Reading a minibinder interface on an ABM domain, mutant by mutant

A histidine stands out on the helical face of this target, an ABM domain-containing protein from Alphaproteobacteria. Its ring offers a flat surface for packing as well as nitrogens for hydrogen bonding. The structures and outcomes here all come from computational prediction, with no experimental check.

Target sequence: MIIITGKAVIEEKDREAFHPVALRQVTLSRTEPGCLTYGCYEDALERGTFLFYEEWKDQAAVDFHFQQTYCHEFMEAAGRLSSTKPVVTIRQVTGTETLG

Starting binder, 79 residues: MKPKYLKFKLSEGLFIMSGPIEKGYTVIILEKLEEGIFYIAANFVYSKEEVKELEEADLTEEEFKEVIRKKAREVLASQ

This is the structural model for those sequences.
């Protein structure tokens, strides 16, 4: 399992343009067979800071995702709209523990 | 060749992901900060007209990558 996070900072003037971009990315990503989880979340204290949290089955699923036209459209738009360079993290899960 | 999805090295710690989009062909420059962590350092778009010109040039894949590398270096230098 692979966890991907993406972080972008969207100024107030760009929020209206960003919303449909984020919605399309989440919606289409969730249709991919290799996508286990995909969500977009705004930081509770830092208005305009958005986190994309993603879980993918394996490296093949991640590679397929990054080859989608809509994913390239998303990365272009996020790069243009973010006031800071978006940060993408890719982590391989080596173990999972459930507490409770 | 027709523009397609490509992923290749620009230089040490800098990578390119590129592919078709609605308005043309996007090139995304990724800077590796450490293992598993990247910035989207810059991006640019070839318009539909520019894509047509590149297709008519009938470049090999390696020639097309070099066109992209040259432009990517120019974009990074202009920042």
């Amino acid at each position: 399992m692979i966890i991907i996070t993406g972080k972008a900072v969207i100024e107030e003037k760009d929020r209206e343009a960003f919303h449909p971009v984020a919605l399309r990315q989440v919606t289409l990503s969730r249709t991919e067979p290799g996508c286990l989880t995909y969500g977009c979340y705004e930081d509770a204290l830092e208005r305009g800071t958005f986190l994309f949290y993603e879980e993918w089955k394996d490296q093949a699923a991640v590679d397929f995702h990054f080859q989608q036209t809509y994913c390239h459209e998303f990365m272009e738009a996020a790069g243009r709209l973010s006031s800071t360079k978006p940060v993408v993290t890719i982590r391989q899960v080596t173990g999972t523990e459930t507490l409770g | 060749m027709k523009p397609k999805y490509l992923k290749f090295k620009l230089s040490e710690g800098l990578f390119i992901m590129s592919g078709p989009i609605e308005k043309g062909y996007t090139v995304i420059i990724l800077e590796k900060l450490e293992e598993g962590i990247f910035y989207i350092a810059a991006n640019f778009v070839y318009s539909k007209e520019e894509v047509k010109e590149l297709e008519e040039a009938d470049l090999t894949e390696e020639e097309f990558k070099e066109v992209i590398r040259k432009k990517a270096r120019e974009v990074l230098a202009s920042q």

That histidine is His72, in a helical stretch running from Phe66 to Arg80. The site continues through the loop residues Lys85 and Pro86 into a strand, Val87 to Ile90, which pairs with the binder's fourth strand. Below, residues numbered 66 or higher are the target's, and lower numbers are the binder's. Each mutant is made from the baseline, meaning the best design so far, and compared with it.

The first mutant combines Gly19Ala, in the binder's second strand, with Asn43Leu, in its fourth. Gly19 only grazes His72, and Asn43 sits loosely by Met75, Glu76, Gly79 and Arg80. Predicted affinity increases, and both mutations enter the baseline. Ala19 packs on His72 and Leu43 on Glu76 and Gly79, although Thr26 loses its His72 contact. Both plausibly fill space with nonpolar surface, but their contributions cannot be separated.

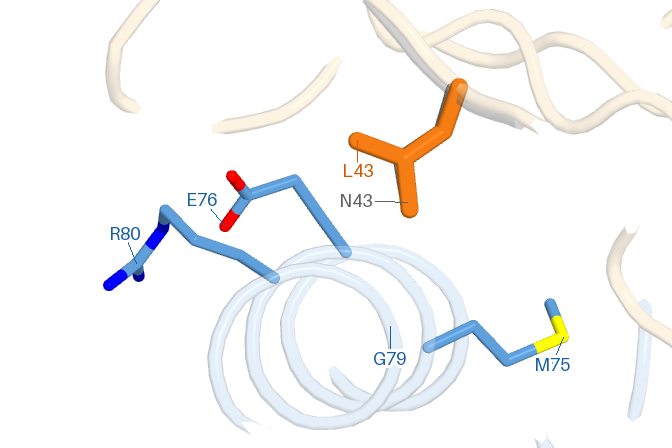
Asn43Leu beside Met75, Glu76, Gly79 and Arg80, with the old side chain gray, the new one orange and target residues blue. These views use one predicted model apiece and draw its polar contacts as dashes; the description keeps to bonds found in a majority of the models.

Next come Tyr5Ser and Val45Asn. Tyr5, in a loop, lies against Phe66, Gln67 and His72, while Val45, in the fourth strand, rests on Glu76. The result is a large predicted loss. Ser5 hardly reaches His72, Asn45 adds a hydrogen bond to Glu76, and Ile37 slips off Thr89. Losing the broad aromatic ring probably costs more than the new bond repays.

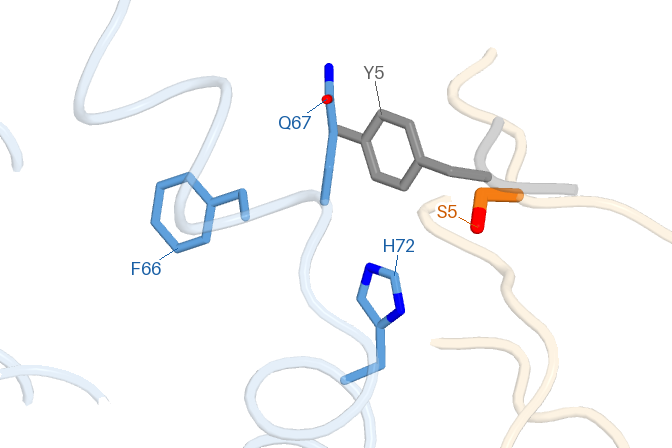
Tyr5Ser with the target's Phe66, Gln67 and His72.

Met17Phe, Ala19Arg and Val45Ile go in together. Met17, in the second strand, touches Phe66, His72 and Met75; Ala19 touches His72, and Val45 touches Glu76. The combination is predicted to be severely damaging. No reliable binding pose emerges, so there are no new contacts to read. Crowding around His72 by phenylalanine and arginine is one possible cause.

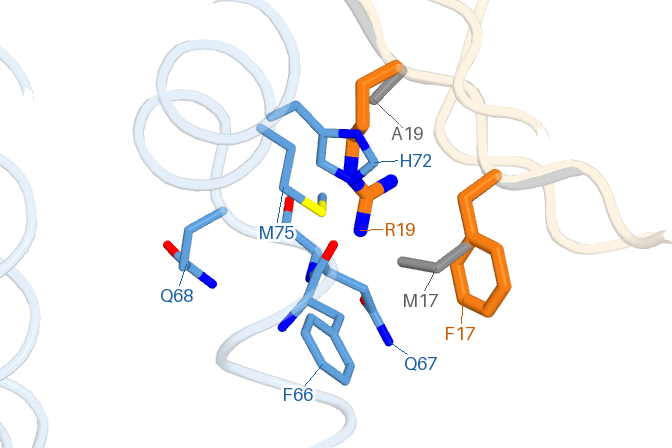
Ala19Arg and Met17Phe, overlaid on the baseline pose, near Phe66, Gln67, His72 and Met75.

Ile37Leu alters a fourth-strand residue that packs on Thr89. It is predicted to be tolerated, with no clear benefit, and the baseline stays. Leu37 only brushes Val87, Val88 and Thr89, while Thr26 shifts from Glu76 to His72. The isoleucine's contact apparently contributes little.

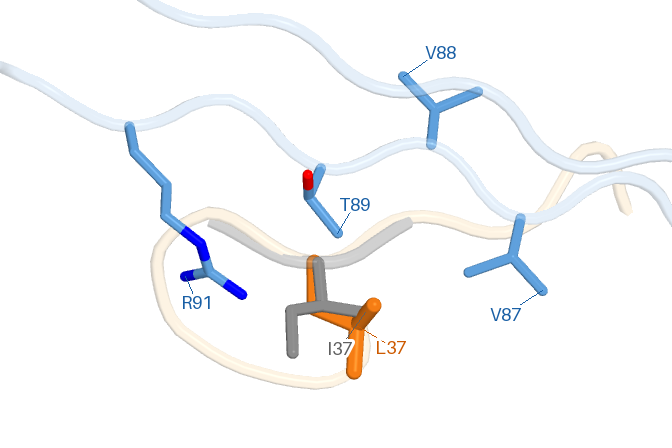
Ile37Leu opposite Val87, Val88, Thr89 and Arg91.

Ile37Lys is then paired with Ile40Met. Ile37 contacts Thr89, and Ile40, on the same strand, both packs on Pro86 and shares a backbone hydrogen bond with it. Predicted affinity is essentially unchanged, and the pair is not adopted. Lys37 lies across Val87 and Thr89, presumably using its hydrocarbon stem, and Met40 reaches Met75 while keeping the Pro86 interactions. Extra contacts alone do not guarantee a gain.

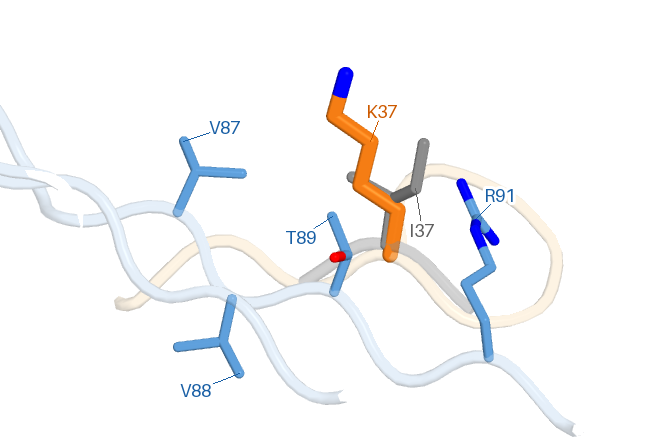
Ile37Lys alongside Val87, Val88, Thr89 and Arg91.

The following mutant has Thr26Val together with Ile37Lys and Ile40Met. Thr26, in the third strand, packs on Glu76, with the two isoleucines on Thr89 and Pro86 as before. This gives a predicted gain, and all three are carried forward. Val26 still touches Glu76, and now Ile21 and Lys23 pack there too. Since the other two mutations were neutral as a pair, Thr26Val makes the difference in this background. Replacing a hydroxyl with a methyl may let these side chains settle around the glutamate's stem.

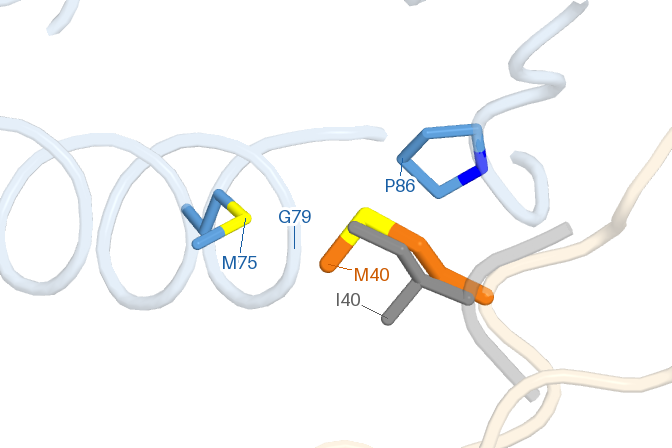
Ile40Met next to Met75, Gly79 and Pro86.

Phe38Arg changes a residue whose backbone hydrogen-bonds to Val88 in the strand pairing. Predicted affinity decreases. Arg38 keeps that bond, Met40 gains contact with Gly79 and Ala41 bonds to Lys85, while a backbone bond from Glu35 to Arg91 disappears. These mixed changes do not clearly explain the result, though the phenyl ring may help support the binder's strand.

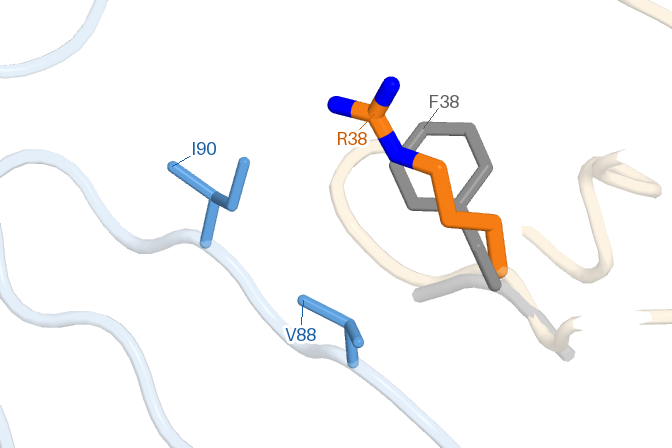
Phe38Arg with the target's Val88 and Ile90.

Ala19Thr enlarges the small side chain resting on His72. The predicted loss is large. Thr19 still packs on the histidine, but Ile21 loses Glu76 and the bond from Glu35 to Arg91 goes. With only this mutation present, a reasonable inference is that the space suits a methyl group, and a branched, polar side chain disturbs the fit nearby.

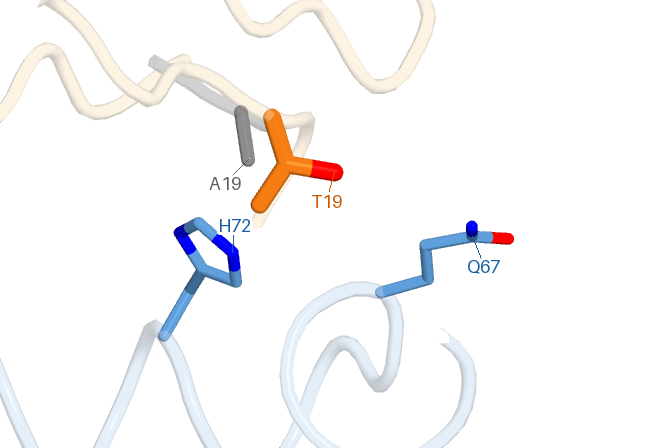
Ala19Thr near Gln67 and His72.

Another mutant carries Tyr5Gln, Met17Phe and Val45His. In the baseline, Tyr5 covers Phe66, Gln67 and His72, Met17 meets Phe66 and Met75, and Val45 is just within reach of Glu76. The set is predicted to be damaging. Gln5 packs on Gln67 and hydrogen-bonds to His72, as does the Pro20 backbone, and His45 bonds to Glu76. Phe17 touches His72 and Met75, leaving neither position 5 nor 17 on Phe66, and Ile21 loses Glu76. The added polar bonds seem a poor trade for that packing.

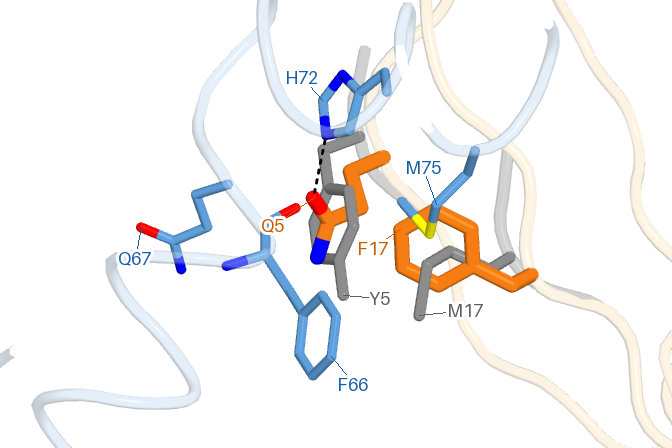
Tyr5Gln and Met17Phe among Phe66, Gln67, His72 and Met75.

Tyr5Ser returns, this time with Leu43Ile. The tyrosine sits on Phe66, Gln67 and His72, and the leucine on Gly79. Predicted affinity decreases sharply. Ile43 preserves the Gly79 contact, whereas Ser5 only skims Gln67 and His72, and the bond from Glu35 to Arg91 is lost. Serine is common to two large predicted losses, making it the likelier cause, though it is never tested alone.

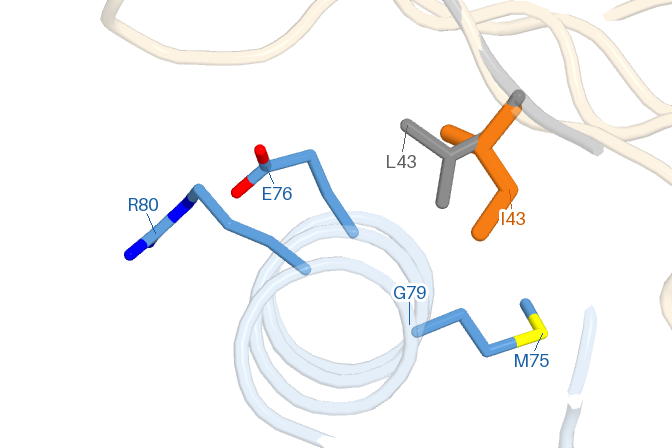
Leu43Ile facing Met75, Glu76, Gly79 and Arg80.

Now take Ile21Val with Phe38Pro. Ile21, in a loop, spans His72, Glu73 and Glu76, and Phe38 pairs through its backbone with Val88. A heavy predicted loss follows, and the complex cannot be modelled with confidence. Proline has no backbone NH and fits poorly within a strand, so disrupted pairing is a likely reason. The shorter valine may contribute as well.

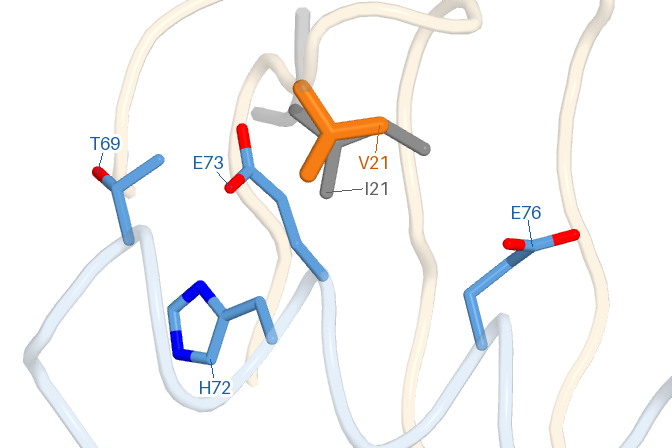
Ile21Val, overlaid on the baseline pose, with Thr69, His72, Glu73 and Glu76.

Tyr39Gln replaces a fourth-strand aromatic that packs on Lys85 and Val87. It is predicted to be advantageous and joins the baseline. Gln39 keeps both contacts, and neighboring Met40 gains one with Gly79. The slimmer side chain may let the strand seat better, although that Gly79 contact also appeared with Phe38Arg and cannot be sufficient by itself.

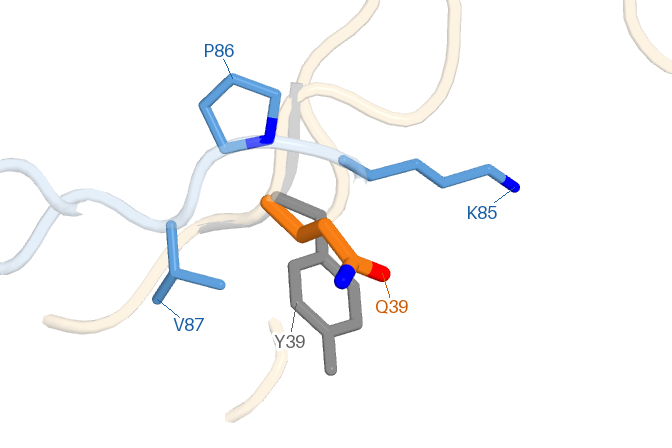
Tyr39Gln against Lys85, Pro86 and Val87.

Gln39Arg revisits that position, where glutamine lies on Lys85 and Val87. Predicted affinity stays about level, so glutamine remains. Arg39 touches the same residues, while Met40 loses Gly79. A flexible polar side chain seems to suit this spot, even with a positive charge near the target's lysine.

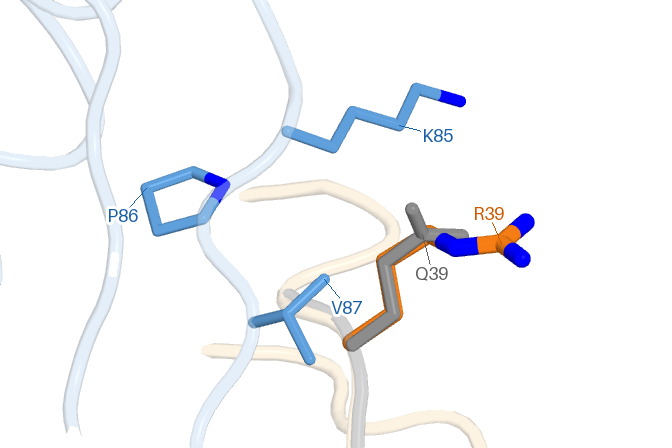
Gln39Arg against Lys85, Pro86 and Val87.

Ile21Leu moves the branch point of the loop residue covering His72, Glu73 and Glu76. The swap is predicted to be neutral and is not kept. Leu21 covers the same residues, Pro20 gains a backbone bond to His72, and Glu22 packs on Glu73. Meanwhile Tyr5 loses His72, and Lys23 loses its packing and salt bridge with Glu76. These shifts appear to cancel.

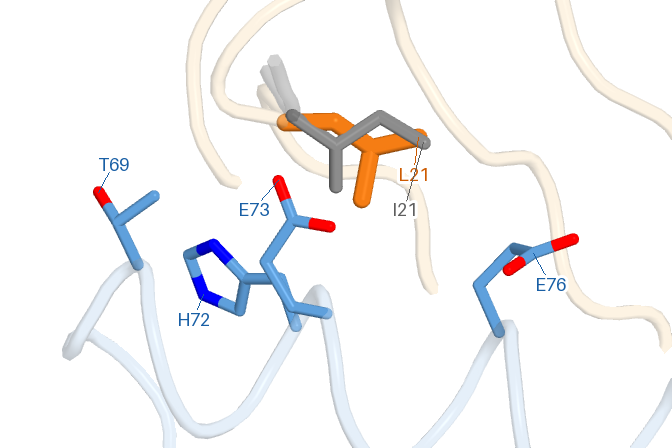
Ile21Leu by Thr69, His72, Glu73 and Glu76.

Met17Leu comes with Ala41Gly. Met17 reaches Phe66 and Met75, and Ala41, in the fourth strand, makes a backbone hydrogen bond to Lys85. Together they bring a predicted loss. Leu17 retains only Met75, Gly41 is barely in contact with Lys85, Gln39 loses Val87, and Met40 loses Gly79. Either leucine's shorter reach or a strand loosened by glycine could be responsible.

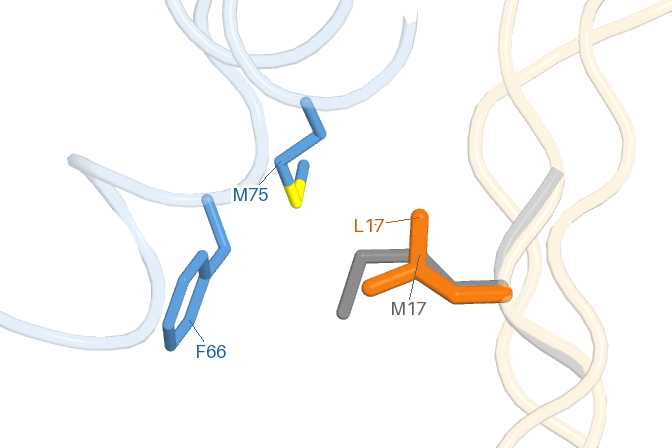
Met17Leu with the target's Phe66 and Met75.

Ala19Asp and Leu43Met change the residues packed on His72 and Gly79, respectively. Predicted affinity decreases steeply. Asp19 contacts and hydrogen-bonds to Thr69 instead, and Met43 moves to Glu76 and Arg80. Tyr5 comes away from Phe66, Gln67 and His72, while Phe8 finds Phe66 and Leu10 finds Ile90. This looks like a shifted binder, consistent with limited room at position 19, though Met43 may share the blame.

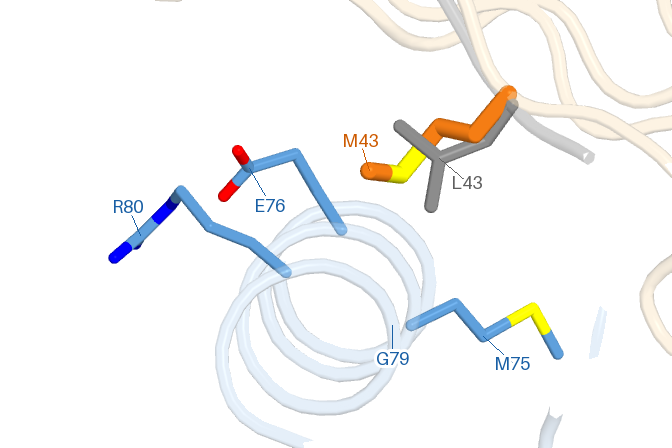
Leu43Met near Met75, Glu76, Gly79 and Arg80.

Pro20Val and Gly36Arg are tried together. Pro20, in the second strand, lightly touches Thr69 and His72, and Gly36, in the loop before the fourth strand, forms a backbone hydrogen bond with Ile90. The pair is predicted to be highly damaging, and no dependable pose is found. Proline and glycine both have unusual backbone preferences, so either replacement might distort the binding surface.

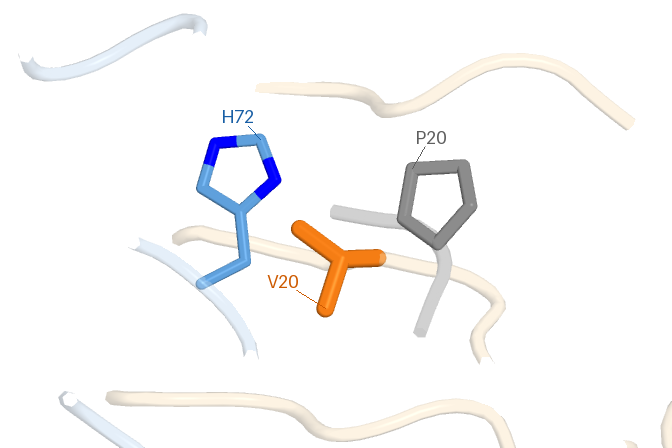
Pro20Val, overlaid on the baseline pose, beside His72.

Tyr5Arg is combined with Lys23Arg. Tyr5 packs on Phe66, Gln67 and His72; Lys23, in a loop, packs on Glu76 and forms a salt bridge with it, close to the like charge of Arg80. The outcome is a predicted loss. Arg5 retains Gln67 and His72 but misses Phe66. Arg23 keeps the salt bridge and stays near Arg80, but no longer packs on Glu76, and Met40 loses Gly79. Reduced packing at either position could account for it.

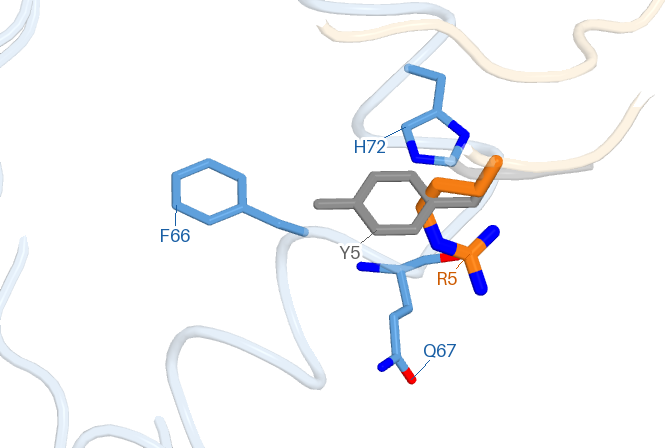
Tyr5Arg with Phe66, Gln67 and His72.

The best design overall is the baseline reached with Tyr39Gln, which also carries Gly19Ala, Thr26Val, Ile37Lys, Ile40Met and Asn43Leu. Its predicted affinity is far higher than that of the starting binder, and its interface is modelled confidently.

Final sequence: MKPKYLKFKLSEGLFIMSAPIEKGYVVIILEKLEEGKFQMAALFVYSKEEVKELEEADLTEEEFKEVIRKKAREVLASQ

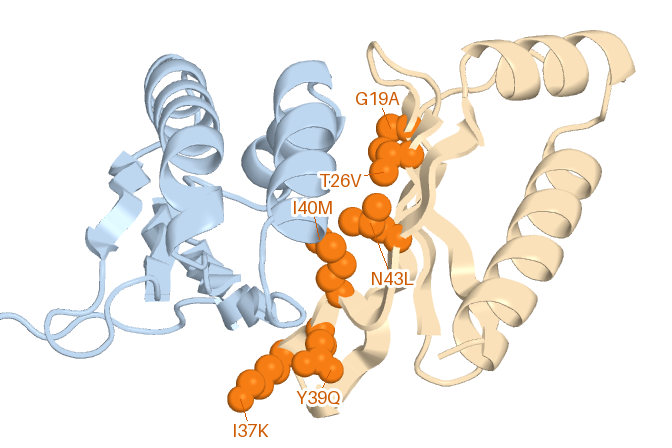
The whole final complex, with the target pale blue, the binder pale orange and side chains that differ from the start as orange spheres.

On the target's helical face, the predictions favor close, mostly nonpolar packing. Around Phe66, His72 and Met75, that means tyrosine at binder position 5, methionine at 17 and a small alanine at 19, with Ile28 also on Met75. Every mutant replacing Tyr5 or Met17 is predicted to bind less well, though each carries other mutations too. Farther along, the favored arrangement has isoleucine or leucine at 21, valine at 26 and 45 against Glu76, Lys23 supplying a salt bridge, and leucine at 43 over Gly79.

Along the target's strand and the loop before it, the predictions favor preserved backbone pairing from Gly36, Phe38 and Met40 to Ile90, Val88 and Pro86, with Ala41 bonding to Lys85. Position 37 is permissive, and 39 does better with glutamine or arginine than with tyrosine. The changes to avoid, on this computed evidence, are enlarging Ala19, putting arginine or proline at 38, replacing Pro20 and Gly36 together, and giving up packing near Phe66 for extra hydrogen bonds.